User: The target is a DUF6438 domain-containing protein from Clostridiaceae: MSGLIEKADIREITLERTMSYGRFPVYKIIFRNDGTAIYEGKDNVEKIGRYIGEIDKNDFNWLVELINKLNFLDLDDNYSLNESESASVITTVEYDGKRKRVANHAEAGPMELWTIEKVIDGIIFDIYWENEDEVGAE

The starting binder is a nanobody, numbered sequentially along its chain: QVQLVESGGGLVQAGGSLRLSCAASGFTISFYNMYWYRQAPGKEREWVAAISWRRGRTEYADSVKGRFTISRDNAKNTVYLQMNSLKPEDTAVYYCYVNDYGAYWGQGTQVTVSA

In silico complex, binder last:
């Protein structure tokens, strides 16, 4: 019975801001329940390349609780305005062998989705990031 | 329409202080990480300071740490950069920056620090 929303039920949370026309940030962030955090900056971001960090367990658990309370798993798979030049944000949650992927184009999605996106961006800021090349050079 | 407007730049002697303001419109800064960058003549734009929306945590480039302070006033929708102990090397155009579904830069404010 998974309806009680347990923290251990969510193994990975991913947010990706994808390429569009213009000056939009392009990056991907992955948080895993084992504390792993992976950031890949591609364009219009301060950090270009791949970085490894650790997400605080309390932050991961808080994000999981938020995802459950805001009913992310019940959102539509796609939210779109008919605007070809706007950015997309794709949020994916992996849990119990299942995958929920929600695409938010041009910020068309509901406030619940916007809230989750903002919280993820806030958590990214709180992580100490190390360039993967430097870590792997050990 | 998202806009960021910097103000408070000017000419100041080395050792002096300035306070920059960045007034935001078209969105509320309450849920956005906010940033200051600067660009000196002939150089690439470089990050100076950042402040998170979630915990108000601040981060600074090594070259300004201990001298500059970023802050935010969500009620006024404004971000500040207090610059103390200014050096000629701080001479640059200073830009306010935010990203979300776009990357938005202010027009910049000139800071000139005379020896």
């Amino acid at each position: 019975m998974s309806g009680l929303i347990e923290k251990a039920d969510i193994r990975e949370i991913t947010l990706e801001r994808t390429m569009s026309y213009g000056r939009f940030p392009v990056y991907k962030i992955i948080f895993r329940n084992d504390g792993t955090a992976i950031y890949e900056g591609k364009d219009n971001v301060e950090k270009i390349g791949r970085y490894i960090g650790e997400i605080d367990k309390n932050d991961f658990n808080w994000l999981v609780e938020l995802i459950n309370k805001l009913n992310f798993l019940d959102l539509d798979d796609n939210y779109s305005l008919n605007e070809s030049e706007s950015a997309s944000v794709i949020t994916t949650v992996e849990y119990d062998g299942k995958r929920k992927r929600v695409a938010n184009h041009a910020e068309a999605g509901p406030m619940e989705l916007w809230t989750i996106e903002k919280v993820i961006d806030g958590i990214i800021f709180d992580i100490y990031w190390e360039n993967e090349d430097e870590v792997g050079a050990e | 329409q998202v806009q960021l407007v910097e103000s408070g730049g000017g000419l100041v002697q080395a050792g002096g202080s300035l306070r920059l303001s960045c007034a935001a419109s078209g969105f509320t800064i309450s849920f956005y990480n906010m940033y200051w960058y600067r660009q000196a003549p002939g150089k690439e734009r470089e990050w100076v300071a950042a402040i998170s929306w979630r915990r108000g945590r601040t981060e600074y480039a090594d070259s300004v740490k201990g001298r500059f302070t970023i802050s935010r006033d969500n009620a006024k929708n404004t971000v500040y950069l207090q610059m103390n102990s200014l050096k000629p090397e701080d001479t640059a155009v200073y830009y306010c920056y935010v990203n979300d579904y776009g990357a938005y830069w202010g027009q910049g404010t000139q800071v000139t620090v005379s020896a």

Where do they meet?

Model: The binder's CDR1 and CDR2 face a helical surface bearing target K118, G122 and F125, with acidic D59 and D126 alongside. CDR3 reaches target loops around P25 and E107. All structures and binding changes here are computed predictions, not measurements. Each candidate is compared with the template, the best design so far.

User: Is the candidate with R54K, Y97T and Y101H a stronger or weaker binder than the start?

Model: Much weaker, by prediction. In the template, binder R54 forms salt bridges with target D59 and D126, Y97 grazes target N44, and Y101 hydrogen-bonds to target N104 and E117. The candidate cannot be placed reliably, and no single substitution can be blamed.

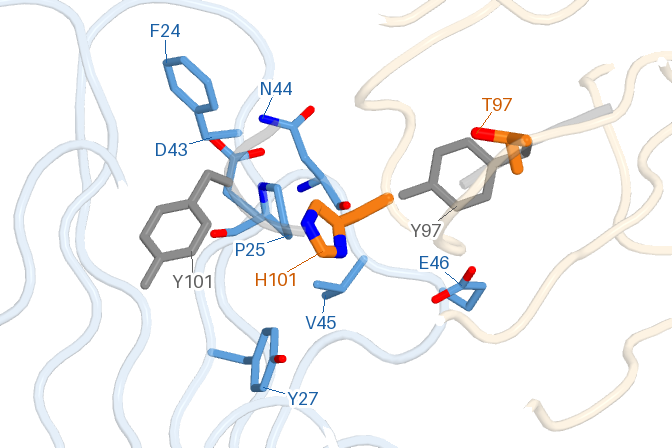
Y101H and Y97T are overlaid on the template's pose near target F24, P25 and N44, with old side chains gray, new ones orange and target residues blue. Here and below, any dashes link polar atoms that lie close in one sampled model; only those that persist from model to model count as bonds in the text.

User: Would A103I be considered affinity-maturing?

Model: Yes, predicted affinity improves, and this becomes the template. In CDR3, alanine only brushes target R23 and F24, whereas isoleucine rests against both and P25. The larger hydrophobic side chain probably covers this loop better.

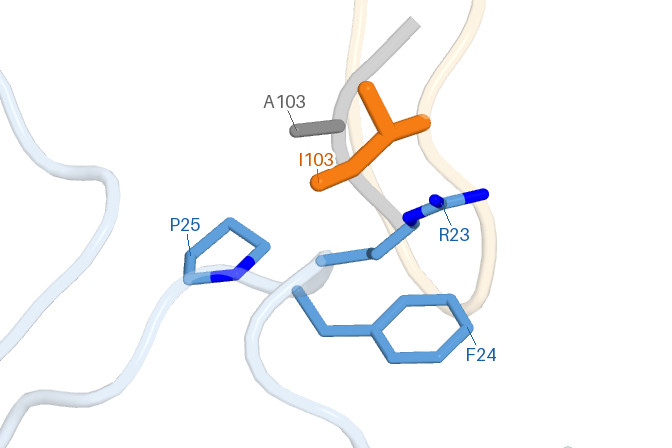
A103I is shown beside target R23, F24 and P25.

User: Gain, loss or no change from R57K?

Model: No change is predicted, so R57 stays. Both side chains lie against target F125. Arginine hydrogen-bonds to the target backbone at D126 and I127, lysine at F125, so either long, basic residue seems to serve in CDR2.

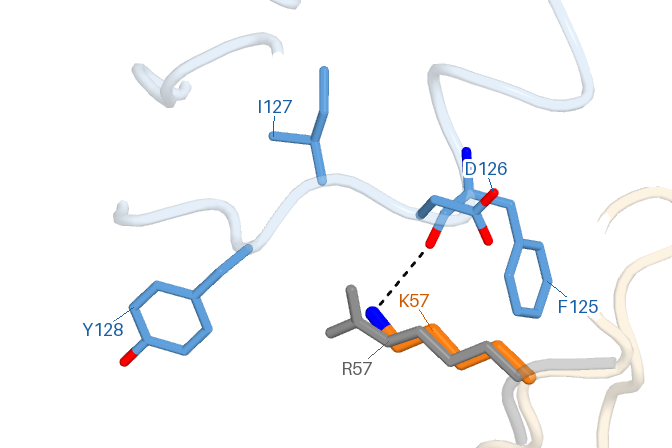
R57K is shown with target F125, D126 and I127.

User: How would binding shift with N99Q?

Model: It is predicted to weaken sharply, so N99 stays. This CDR3 asparagine sits against target P25, and with the longer glutamine no dependable binding arrangement emerges. The contacts do not explain so large a loss.

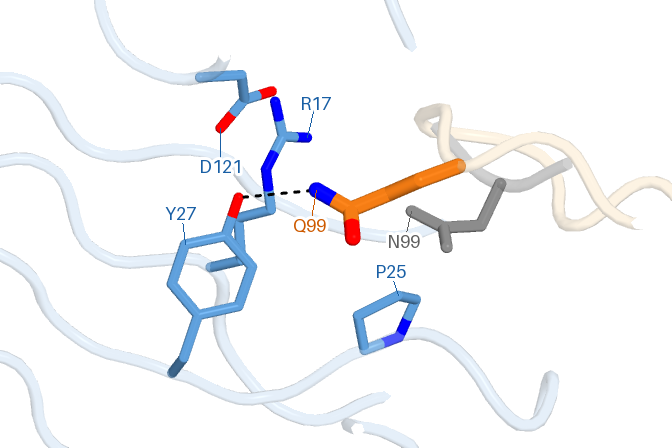
N99Q is shown near target R17, P25 and Y27.

User: Do Y32N, N99Q and G102A together weaken or strengthen the association?

Model: They strengthen the modelled association, and all three enter the template. In CDR1, N32 hydrogen-bonds to target K118, replacing tyrosine's packing against W114 and K118. Binder Q99 still meets target P25, and A102 rests on target F24, which glycine only skimmed. Binder Y101 also gains F24, while D100 loses its salt bridge to target R17. Glutamine is evidently tolerated in this setting, but the credit belongs to the set.

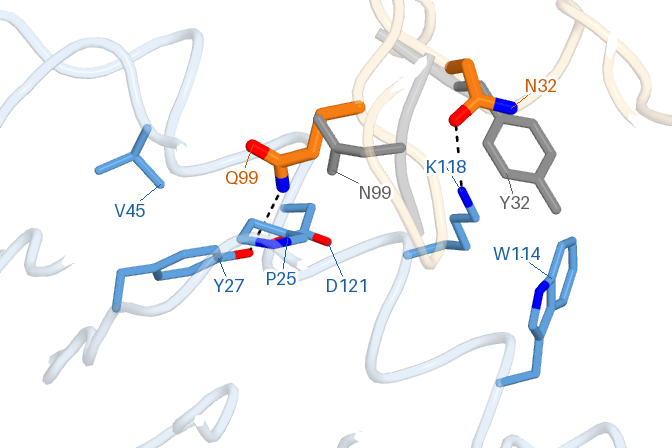
N99Q and Y32N are shown with target P25, W114 and K118.

User: Is the Y101R candidate stronger or weaker than the template?

Model: Far weaker in the prediction, so Y101 stays. Tyrosine lies against target F24, A87, A106 and E107 and hydrogen-bonds to the A87 backbone. Arginine keeps only the E107 contact, suggesting that positive charge cannot replace the ring's fit.

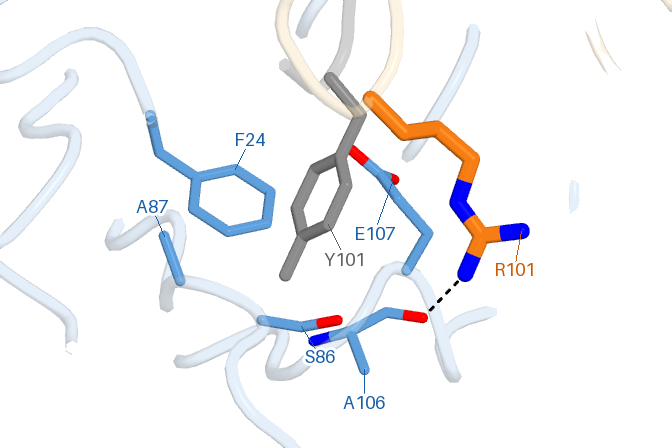
Y101R is shown among target F24, A87, A106 and E107.

User: Would Q99N, A102G and I103A together mature affinity?

Model: No, predicted affinity erodes badly, and the template stands. Restoring the starting CDR3 shifts the binder's pose. N99 leaves target P25 for E107 and K118, G102 loses target F24, and A103 meets F24 but lacks isoleucine's backbone hydrogen bond to target R23. The template's three residues may jointly position the loop.

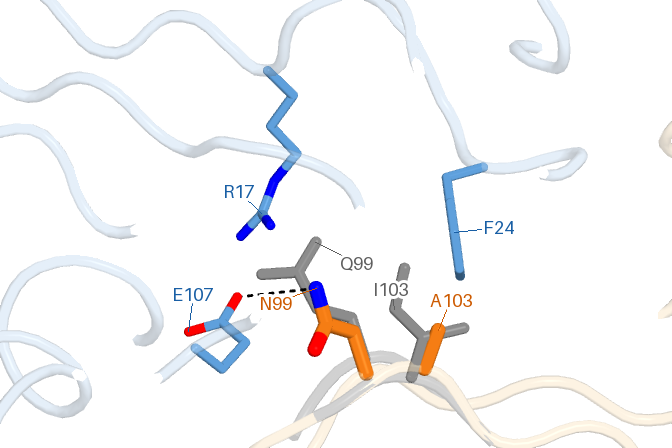
Q99N and I103A are shown near target R17, F24 and E107, with the old binder overlaid on the new pose.

User: Is S52G a gain, a loss or no change?

Model: A large predicted gain, and it is carried forward. In CDR2, serine presses against target F125, while glycine hardly reaches it. Binder N33 gains a hydrogen bond to the target's D121 backbone, although R55 loses its salt bridge to target D126. Removing the side chain may let the neighbouring loops settle around the helix.

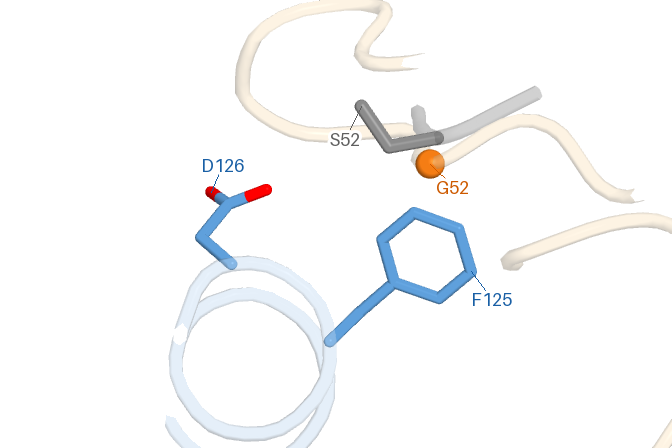
S52G is shown beside target F125 and D126.

User: How would binding shift if the binder took on R54S?

Model: It is not expected to shift, and R54 stays. Serine keeps contact with target G122 but gives up I123 and the salt bridges to D59 and D126. Binder R55 gains bridges to target D56 and D126, which may compensate.

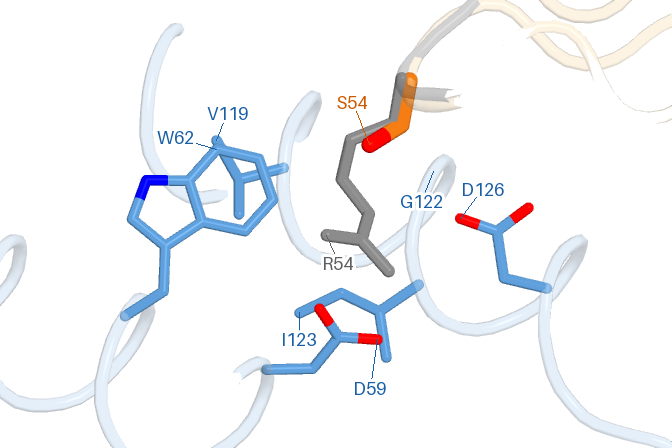
R54S is shown with target D59, G122, I123 and D126.

User: Does Q99N alone weaken or strengthen the association?

Model: Neither, as modelled, so Q99 stays. Asparagine keeps the contact with target P25 and adds hydrogen bonds to E46 and the N44 backbone. Extra polar contacts need not help, perhaps because they replace bonds to water.

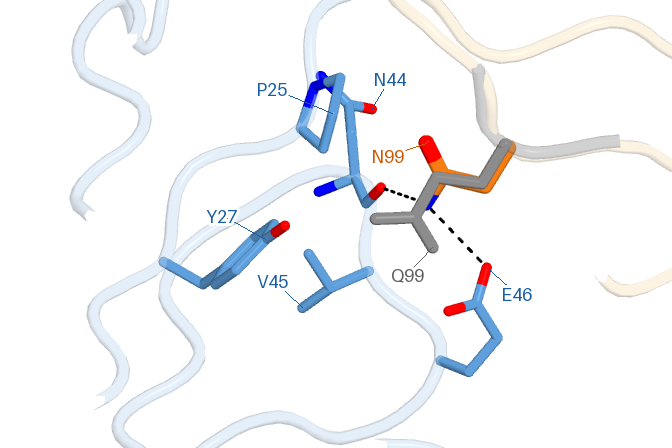
Q99N is shown with target P25, N44 and E46.

User: Is a candidate with Q99N, D100G and I103G stronger or weaker?

Model: It is predicted to be much weaker and is dropped. Binder N99 moves from target P25 to R17 and Y27, G100 loses the salt bridge to target K118, and G103 loses the hold on target R23 and N44. Since Q99N alone is neutral, the glycines are the likelier cause, possibly by also loosening CDR3.

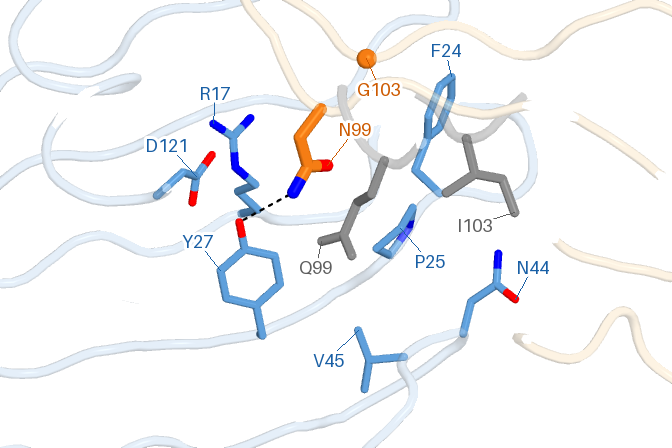
Q99N and I103G are shown near target R17, F24, P25 and Y27.

User: Would Y35V, G52N and R57L count as affinity-maturing?

Model: No, computed affinity falls steeply, and none is kept. All three binder positions border target F125 in the template, and R57 also hydrogen-bonds to the target's D126 backbone. The candidate has no trustworthy pose, so a disrupted fit around F125 is only an inference.

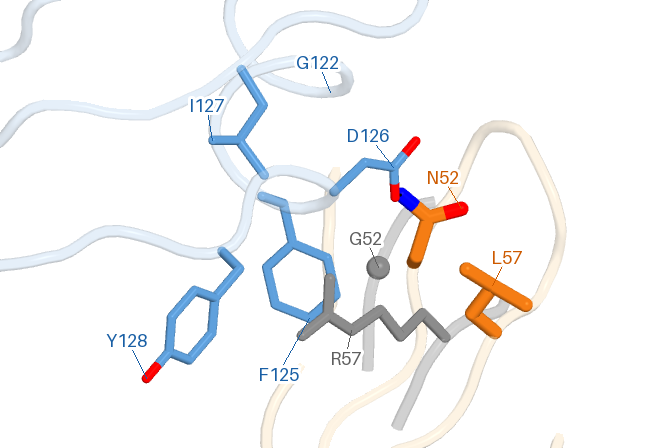
R57L and G52N are shown with target G122, F125 and D126.

User: Gain, loss or no change from F31R, G52T and Y101R?

Model: A large predicted loss, leaving the template unchanged. The substitutions remove binder F31's ring from target K118, add bulk beside target F125, and repeat the unfavourable Y101R. Arginine near K118 might also be repelled, but the new contacts are too uncertain to read.

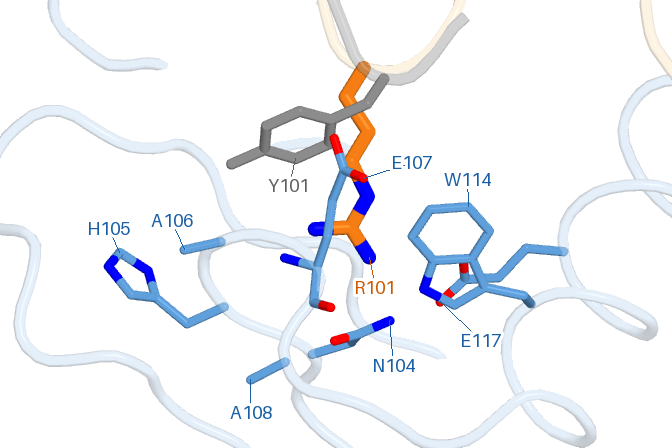
Y101R is overlaid on the template's pose near target N104, A106 and E107.

User: How would binding respond to N32E?

Model: It is expected to weaken, so N32 stays. Glutamate turns the hydrogen bond with target K118 into a salt bridge, but binder F31, Y35 and Y101 lose their packing against target K118, F125 and F24, respectively. Binder D100 also approaches the like-charged target E107. These costs apparently outweigh the new charge pair.

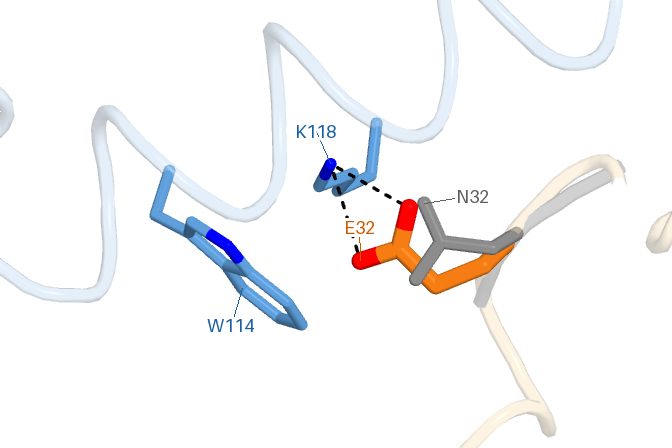
N32E is shown beside target W114 and K118.

User: Does G52D weaken or strengthen the association?

Model: It greatly weakens the predicted association, and G52 stays. No reliable pose emerges. Where glycine leaves room beside target F125, aspartate probably crowds the ring and brings negative charge near target D126.

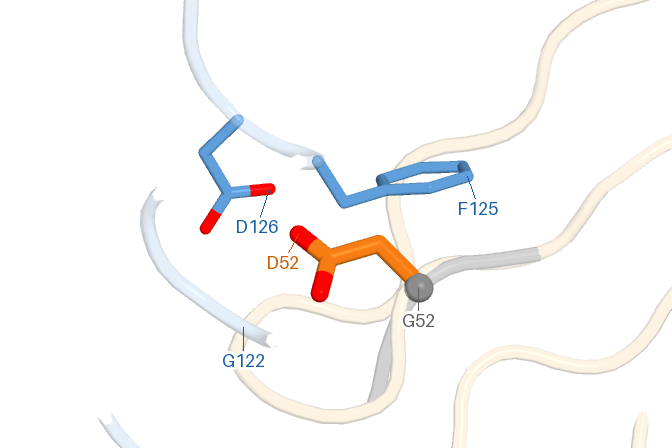
G52D is overlaid on the template's pose near target G122, F125 and D126.

User: Is the I103A candidate a stronger or weaker binder?

Model: Weaker, by prediction, so I103 stays. Alanine preserves the backbone hydrogen bond with target R23 but loses packing against R23 and N44, suggesting that isoleucine's side chain itself contributes.

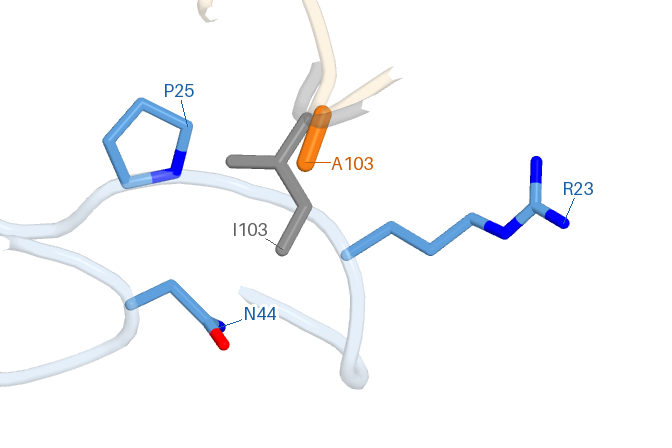
I103A is shown with target R23, P25 and N44.

User: Which design is best overall?

Model: The one carrying Y32N, S52G, N99Q, G102A and A103I. It has a confidently modelled interface and is predicted to bind far better than the start.

Its sequence is: QVQLVESGGGLVQAGGSLRLSCAASGFTISFNNMYWYRQAPGKEREWVAAIGWRRGRTEYADSVKGRFTISRDNAKNTVYLQMNSLKPEDTAVYYCYVQDYAIYWGQGTQVTVSA

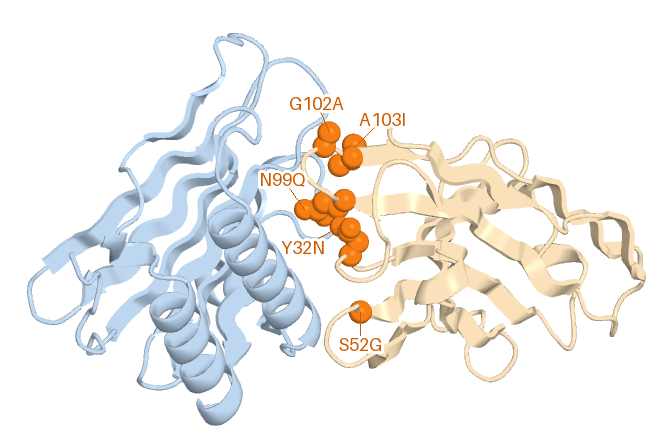
The whole final complex shows the target in pale blue and the binder in pale orange, with substituted side chains as orange spheres.

User: What does this target want from a binder?

Model: On the helical surface, the predictions favor glycine at binder position 52, with N33, Y35, A50 and a long, basic residue at 57 surrounding target F125. Target K118 is met by binder F31, W53, D100 and N32, where asparagine does better than glutamate. Binder R54 and R55 face the acidic patch, though R54 is replaceable with R55 present.

Along the target's loops, they favor tyrosine at binder position 101 and isoleucine at 103, with A102 against target F24. Position 99 accepts either asparagine or glutamine in the final design, though that depends on its surroundings.

They argue against bulk or negative charge at 52, arginine at 101, stripping CDR3 down to glycines, and gaining a salt bridge at the expense of aromatic packing.